User: I want to learn what makes an antibody better against a charged, partly greasy patch: arginines and lysines around serines, with a few leucines, a methionine and a phenylalanine. The target is an anti-sigma factor antagonist from Eubacteriales, and the binder is an antibody Fv, with heavy chain H: and light chain L:. Which residues meet at the start?
Target sequence: MNILKVKDKDCMTIALEGRLDTVTAPEMVETVKELDCKELVVDLEKLEYISSAGLRALLVCKKAADQCGASFCVKNPTQPVFEVMRMSGFDKVLTIQRD
Starting binder: VH: EVQLVQSGAEVKKPGASVKVSCKASGYTFTLDDMYWVRQAPGQGLEWIGEIDPRGGKGNFNEKFKSRATLTVDTSTSTAYLELSSLRSEDTAVYYCARFDPYGYWGQGTLVTVSS VL: DIQMTQSPSSLSASVGDRVTITCKASQNVDGLLAWFQQKPGKAPKGLIRSVDILLSGVPSRFSGSGSGTDFTLTISSLQPEDFATYYCQQMYDVPETFGQGTKVEIK

Reply: Numbering runs sequentially along each chain. The heavy chain covers the target's loops around Arg19 to Val23 and the start of the helix at Ser52. There H:Asp33 hydrogen-bonds to Ser52, H:Glu50 pairs with Arg56, H:Asp52 pairs with Arg19, and H:Phe99 sits against Ser52, Leu55 and Ser88. The light chain covers Leu59, Lys63 and the stretch from Arg86 to Val93. All structures and outcomes here are computed, and no experiment stands behind them.

User: Step 1 combines H:Thr30Tyr, H:Asp52Leu and H:Asn59Met. Is this likely to make the binder stickier toward the target?

Reply: No, it is predicted to be less sticky, so the incumbent stays. H:Thr30, in CDR-H1, only grazes target Tyr49, and H:Asn59, in CDR-H2, lightly meets Thr22 and Ala53. H:Asp52, also in CDR-H2, has more to lose: its acid pairs with target Arg19, though it also sits near Asp21. Leucine can't make that pairing, a plausible part of the cost. The mutated complex has no trustworthy modelled arrangement, so the three effects can't be separated.

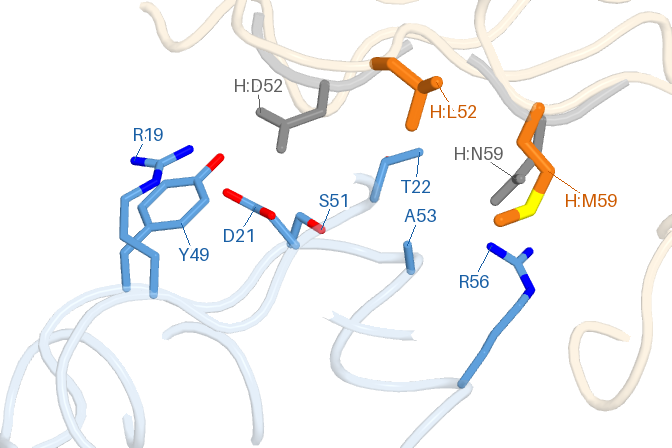
H:Asp52Leu and H:Asn59Met laid onto the earlier pose, with old side chains in gray, new ones in orange and target residues, including Arg19, Asp21 and Thr22, in blue. Dashes in these pictures mark polar contacts in a single prediction; the description keeps to bonds found in a majority of the models.

User: Step 2 takes H:Arg54Thr, L:Ser50Phe and L:Tyr92Pro. Can they be regarded as beneficial for engagement of the target?

Reply: No, together they are predicted to be detrimental, and the incumbent stays. H:Arg54 (CDR-H2) rests on target Tyr49 and Arg19, despite sharing a charge with the latter. L:Ser50 (CDR-L2) has only light contact with Ser88, Gly89 and Lys92. L:Tyr92 (CDR-L3) lies against Leu59 and Lys63, and proline removes its aromatic ring, which may hurt. The new contacts can't be read reliably, and no single mutation can be blamed.

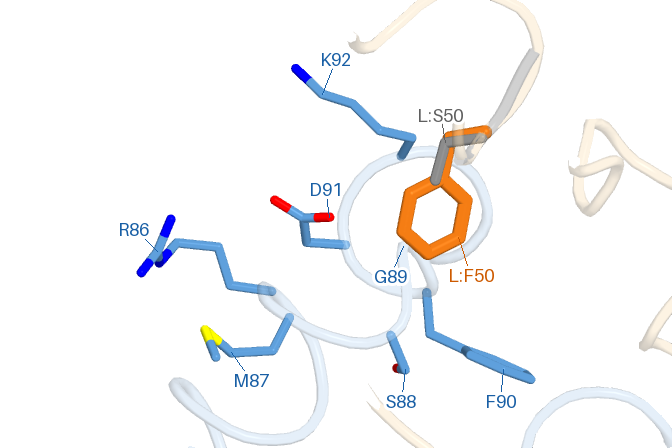
L:Ser50Phe laid onto the earlier pose, near target Ser88, Gly89 and Lys92.

User: Step 3 is H:Gly55Thr, H:Lys57Gly and H:Tyr102Leu. What's the verdict?

Reply: Neutral: predicted binding is about unchanged, so the incumbent stays. In CDR-H2, H:Thr55 gains a hydrogen bond to target Thr22 and contact with Asp21 and Val23, where glycine only grazed Arg19. Two positions along, H:Gly57 gives up most of lysine's contact with Thr22 and Val23. The gain and loss probably offset each other. H:102, in CDR-H3, has no steady contact either way, while the unchanged L:Tyr92 gains a hydrogen bond to Lys63.

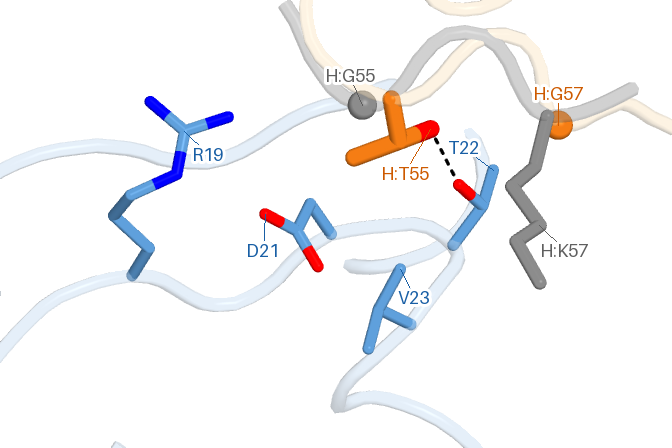
H:Gly55Thr and H:Lys57Gly beside target Arg19, Asp21, Thr22 and Val23.

User: Step 4 is H:Asp52Phe, H:Asn59Leu and L:Met91Asp. Is this variant worth synthesizing if my goal is a tighter predicted fit?

Reply: No, it is predicted to bind far worse, and the incumbent stays. H:Asp52 again loses the acid that pairs with target Arg19, this time to a greasy ring. H:Asn59 gives up a polar side chain near Thr22 and Ala53. L:Met91 (CDR-L3) lightly touches Arg56 and Phe90 before aspartate replaces it. Losing the charge at H:52 is a reasonable suspect, but the model offers no dependable contacts for the variant, and the mutations come as a group.

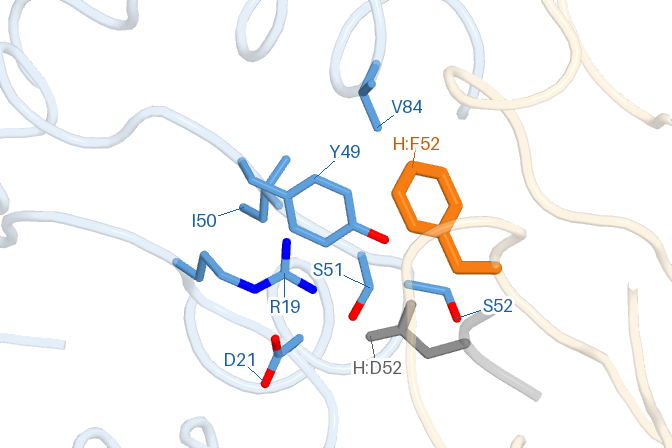
H:Asp52Phe near target Arg19, Asp21, Tyr49 and Ser51.

User: Step 5 is a single mutation in CDR-L3. Statement: L:Glu96Trp would impair recognition of the target. True?

Reply: True, recognition is predicted to be strongly impaired, and the incumbent stays. L:Glu96 lies against target Arg56 and forms a salt bridge with it. Tryptophan has no charge to keep that bridge. How much of the drop this explains is uncertain, because the tryptophan's own contacts aren't reliably modelled.

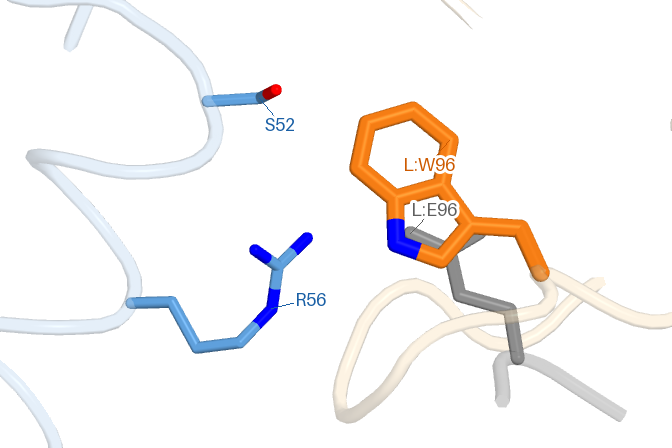
L:Glu96Trp beside target Ser52 and Arg56.

User: Step 6 is H:Phe99Pro, in CDR-H3. Is it likely to make the binder stickier toward the target?

Reply: No, it is likely far less sticky, by prediction, and the incumbent stays. H:Phe99 reaches target Ser52, Leu55 and Ser88, joining the two helices the antibody covers. Proline is smaller and has no aromatic ring, so it probably can't fill that space. No dependable pose shows what it does instead, but as the only mutation, it accounts for the whole predicted loss.

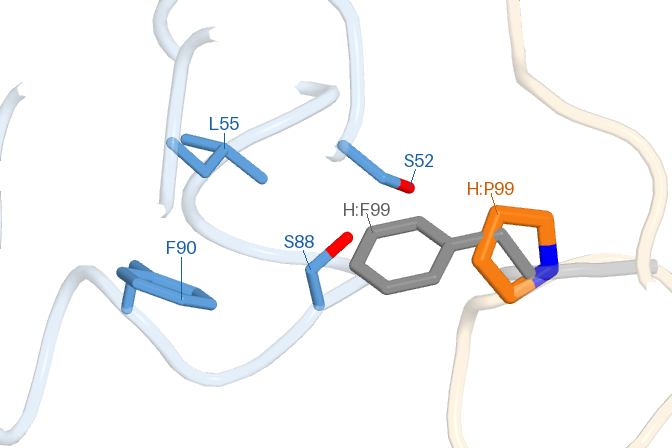
H:Phe99Pro near target Ser52, Leu55, Ser88 and Phe90.

User: Step 7 is H:Met34Ile, H:Gly55Ala and H:Asp100Leu. Can this set be regarded as beneficial for engagement of the target?

Reply: Yes, it is predicted to be beneficial, and all three mutations carry forward into the new incumbent. In CDR-H3, H:Asp100 touches only target Met87, while H:Leu100 also reaches Val84 and Ser88. A greasy side chain suits Val84 and Met87 better than an acid, a likely contributor. H:Ala55 adds slight contact with Asp21 and Val23, H:Ile34 (CDR-H1) has no steady contact, and the neighbouring H:Tyr102 now meets Ser88. The set was not split, so the credit is shared.

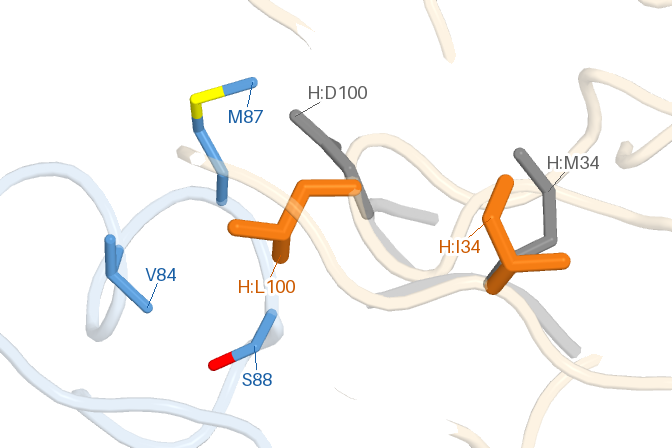
H:Asp100Leu and H:Met34Ile, with target Val84, Met87 and Ser88.

User: Step 8 is L:Ile53Thr, in CDR-L2. What's the verdict?

Reply: Neutral: predicted binding is about the same, and the incumbent stays. L:Ile53 rests on target Lys92, and L:Thr53 hydrogen-bonds to that lysine instead. One modest contact seems to replace another. Nearby, L:Arg49 gains a hydrogen bond to the backbone of Met87, while H:Pro101 loses its contact with Met87.

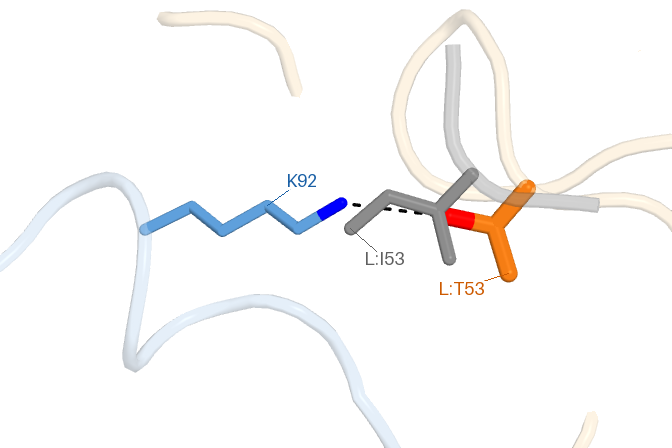
L:Ile53Thr beside target Lys92.

User: Step 9 changes the new leucine again, H:Leu100Phe. Is this variant worth synthesizing if my goal is a tighter predicted fit?

Reply: No, it is predicted to bind worse, so the incumbent keeps H:Leu100. Phenylalanine still meets target Val84 and Met87 but loses Ser88. Around it, H:Phe99 loses Leu55 and Ser88, and H:Pro101 loses Met87. The larger ring may disturb its neighbours in the loop. A new hydrogen bond from H:Asp52 to the backbone of Thr22 doesn't make up for this in the prediction.

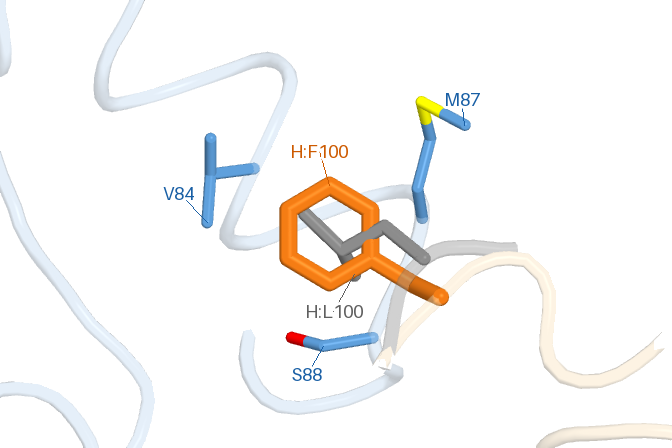
H:Leu100Phe near target Val84, Met87 and Ser88.

User: Step 10 pairs H:Asp33Ser with H:Arg54Trp. Statement: this would impair recognition of the target. True?

Reply: Not true; recognition is predicted to stay about steady, and the incumbent is kept. H:Ser33 (CDR-H1) keeps a hydrogen bond to target Ser52 but loses the one to its backbone. H:Trp54 still covers Arg19 without arginine's like charge, yet loses Tyr49. These small trades may cancel out. Elsewhere, L:Leu32 gains Leu59 and L:Arg49 gains the Met87 backbone, while L:Tyr92 loses Lys63 and H:Pro101 loses Met87.

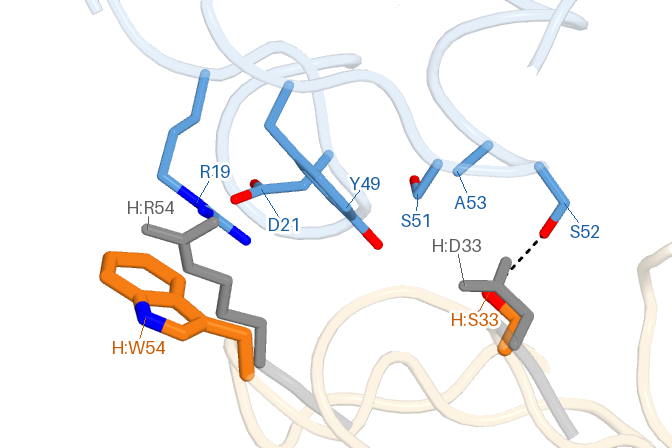
H:Asp33Ser and H:Arg54Trp, with target Arg19, Tyr49 and Ser52.

User: Step 11 is H:Pro101Gly with L:Val51Thr. Is this likely to make the binder stickier toward the target?

Reply: Yes, it is predicted to be stickier, and both mutations join the incumbent. The contacts don't explain why. H:Gly101 (CDR-H3) gives up proline's contact with target Met87, H:Tyr102 loses its firm contact with Ser88, and L:51 (CDR-L2) has no steady contact before or after. Glycine may let the loop settle more easily, but that is a guess, and the two mutations aren't separated.

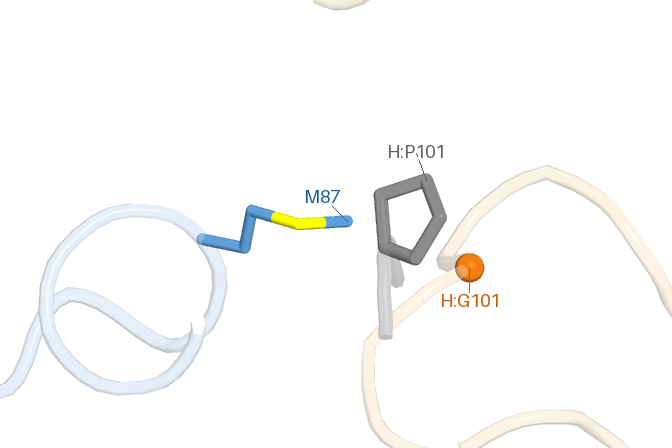
H:Pro101Gly beside target Met87.

User: Step 12 returns to L:Glu96Trp, now on this incumbent. Can it be regarded as beneficial for engagement of the target?

Reply: Yes, here it is predicted to be beneficial, and L:Trp96 joins the incumbent. The salt bridge to target Arg56 is gone, and tryptophan lies against Ser52 instead. The same mutation looked far worse in step 5, so its value depends on the surrounding design. Five mutations separate the two backgrounds, and nothing shows which of them matters. One contact with Ser52 hardly explains the gain by itself.

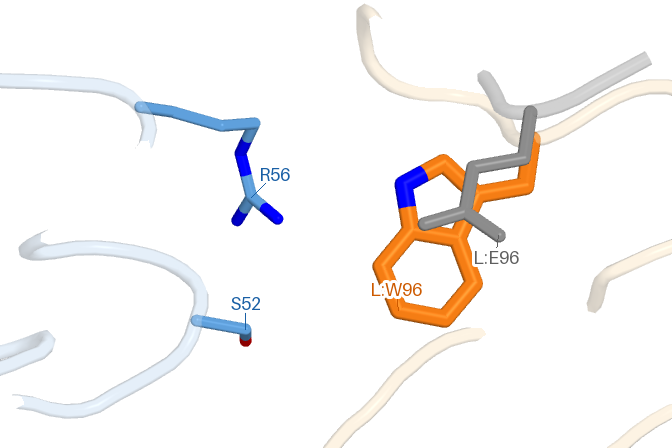
L:Glu96Trp in the later background, with target Ser52 and Arg56.

User: Step 13 is H:Asp33Thr, H:Phe99Trp and H:Tyr102Gly. What's the verdict?

Reply: Neutral: predicted binding is about unchanged, and the incumbent stays. H:Thr33 loses both hydrogen bonds to target Ser52. H:Trp99 keeps phenylalanine's contacts with Ser52, Leu55 and Ser88, and adds Ser51 and Val84. H:Gly102 drops a light touch on Met87 and Ser88. The larger aromatic surface at H:99 may be paying for the lost polar contacts.

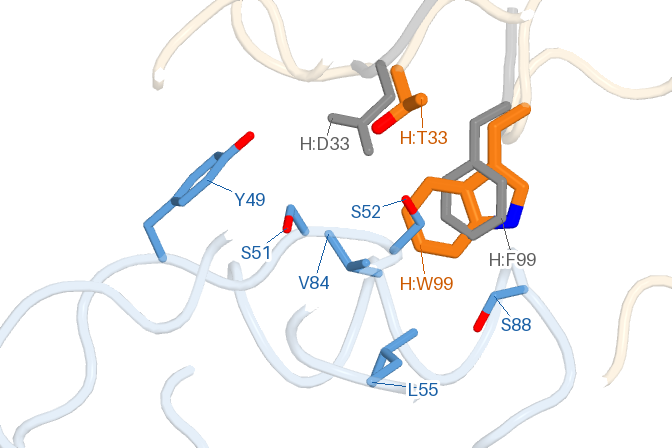
H:Phe99Trp and H:Asp33Thr near target Ser51, Ser52, Leu55 and Val84.

User: Step 14 is H:Leu31Asp, in CDR-H1. Is this variant worth synthesizing if my goal is a tighter predicted fit?

Reply: Probably not; predicted binding looks about unchanged, and the incumbent stays. Neither leucine nor aspartate has a steady contact with the target here, which fits the flat result. The one recorded shift is that H:Arg54 no longer sits so close to the like-charged Arg19.

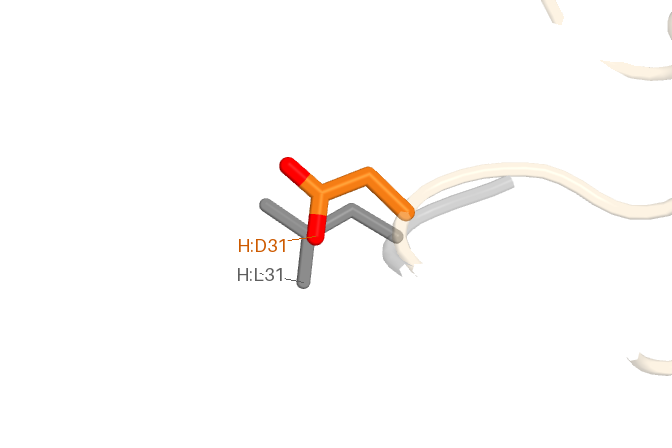
H:Leu31Asp, with no target residue close enough to be drawn.

User: Step 15 is H:Tyr102His, L:Arg49Lys and L:Asp52Phe. Statement: this would impair recognition of the target. True?

Reply: True, recognition is predicted to be impaired, and the incumbent stays. L:Lys49, a framework position, keeps a hydrogen bond to the backbone of target Met87 but loses the one to Arg86. L:Phe52 (CDR-L2) loses aspartate's salt bridge with Lys92, and L:Trp96 loses Ser52. H:His102 keeps only a light touch on Ser88. A new salt bridge from L:Asp30 to Lys62 doesn't compensate. Fewer polar anchors may explain the drop, but no one mutation can be singled out.

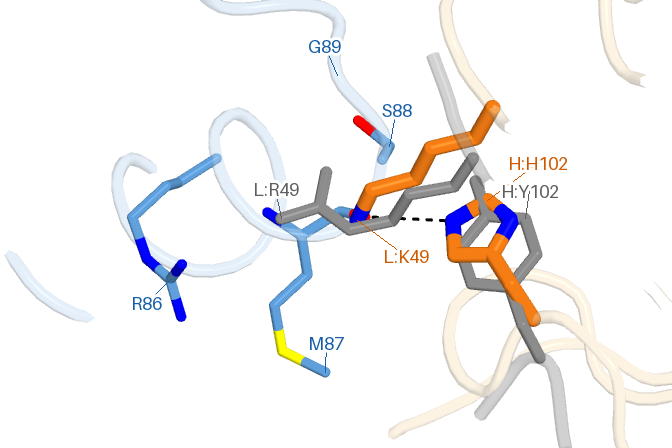
L:Arg49Lys and H:Tyr102His near target Arg86, Met87 and Ser88.

User: Step 16 is H:Lys57Gln, L:Asp52Tyr and L:Met91Phe. Is this likely to make the binder stickier toward the target?

Reply: No, stickiness is predicted to be about unchanged, and the incumbent stays. H:Gln57 keeps contact with target Thr22 and Val23, and L:Phe91 grazes Phe90 just as methionine does. L:Tyr52 loses the salt bridge with Lys92, so that bridge doesn't look essential by itself. A new hydrogen bond from H:Asp52 to Ser51 may help to balance the loss.

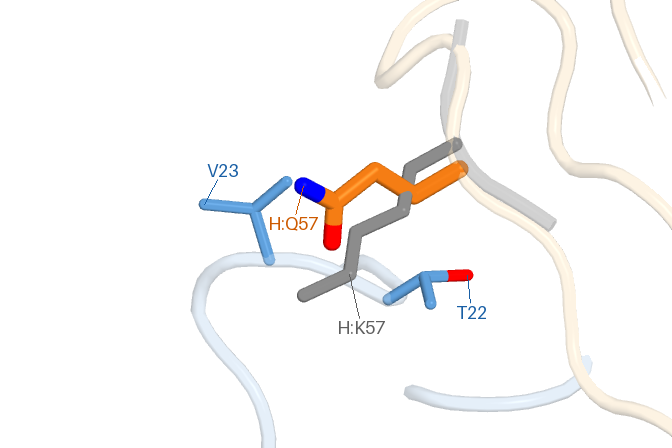
H:Lys57Gln beside target Thr22 and Val23.

User: Which design finishes on top?

Reply: The incumbent from step 12, predicted to be far better than the start. It carries H:Met34Ile, H:Gly55Ala, H:Asp100Leu, H:Pro101Gly, L:Val51Thr and L:Glu96Trp.
Final binder: VH: EVQLVQSGAEVKKPGASVKVSCKASGYTFTLDDIYWVRQAPGQGLEWIGEIDPRAGKGNFNEKFKSRATLTVDTSTSTAYLELSSLRSEDTAVYYCARFLGYGYWGQGTLVTVSS VL: DIQMTQSPSSLSASVGDRVTITCKASQNVDGLLAWFQQKPGKAPKGLIRSTDILLSGVPSRFSGSGSGTDFTLTISSLQPEDFATYYCQQMYDVPWTFGQGTKVEIK

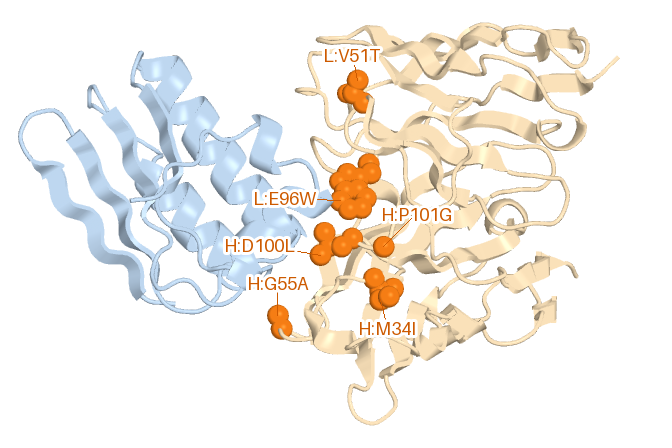
The whole final complex, with the target in pale blue, the binder in pale orange and the side chains that differ from the start as orange spheres.

User: So what does this target want from a binder?

Reply: The predictions favor a greasy CDR-H3 tip set among polar anchors. H:99 wants a large aromatic against target Ser52, Leu55 and Ser88: proline fails alone, while tryptophan holds up within a group. H:100 favors leucine against Val84 and Met87; phenylalanine is worse there, and aspartate was replaced only as part of a set.

Around that tip, H:Glu50 pairs with Arg56, and L:Arg49 holds the backbone of Arg86 and Met87. Keeping an acid at H:52 looks prudent, since both greasy replacements sit in losing groups, though H:59 changed each time too. L:Tyr92 meets Leu59 and Lys63, and its swap to proline also sits in a losing group.

Other positions are more forgiving. H:33 accepts serine or threonine in neutral groups, H:57 accepts glycine or glutamine in the same way, and L:53 accepts threonine alone. At L:96, tryptophan pays off only in the later background, so a mutation that fails once can merit a second try after its surroundings change. Avoid proline at H:99 and a bulkier ring at H:100, and be wary of trading away several polar contacts at once.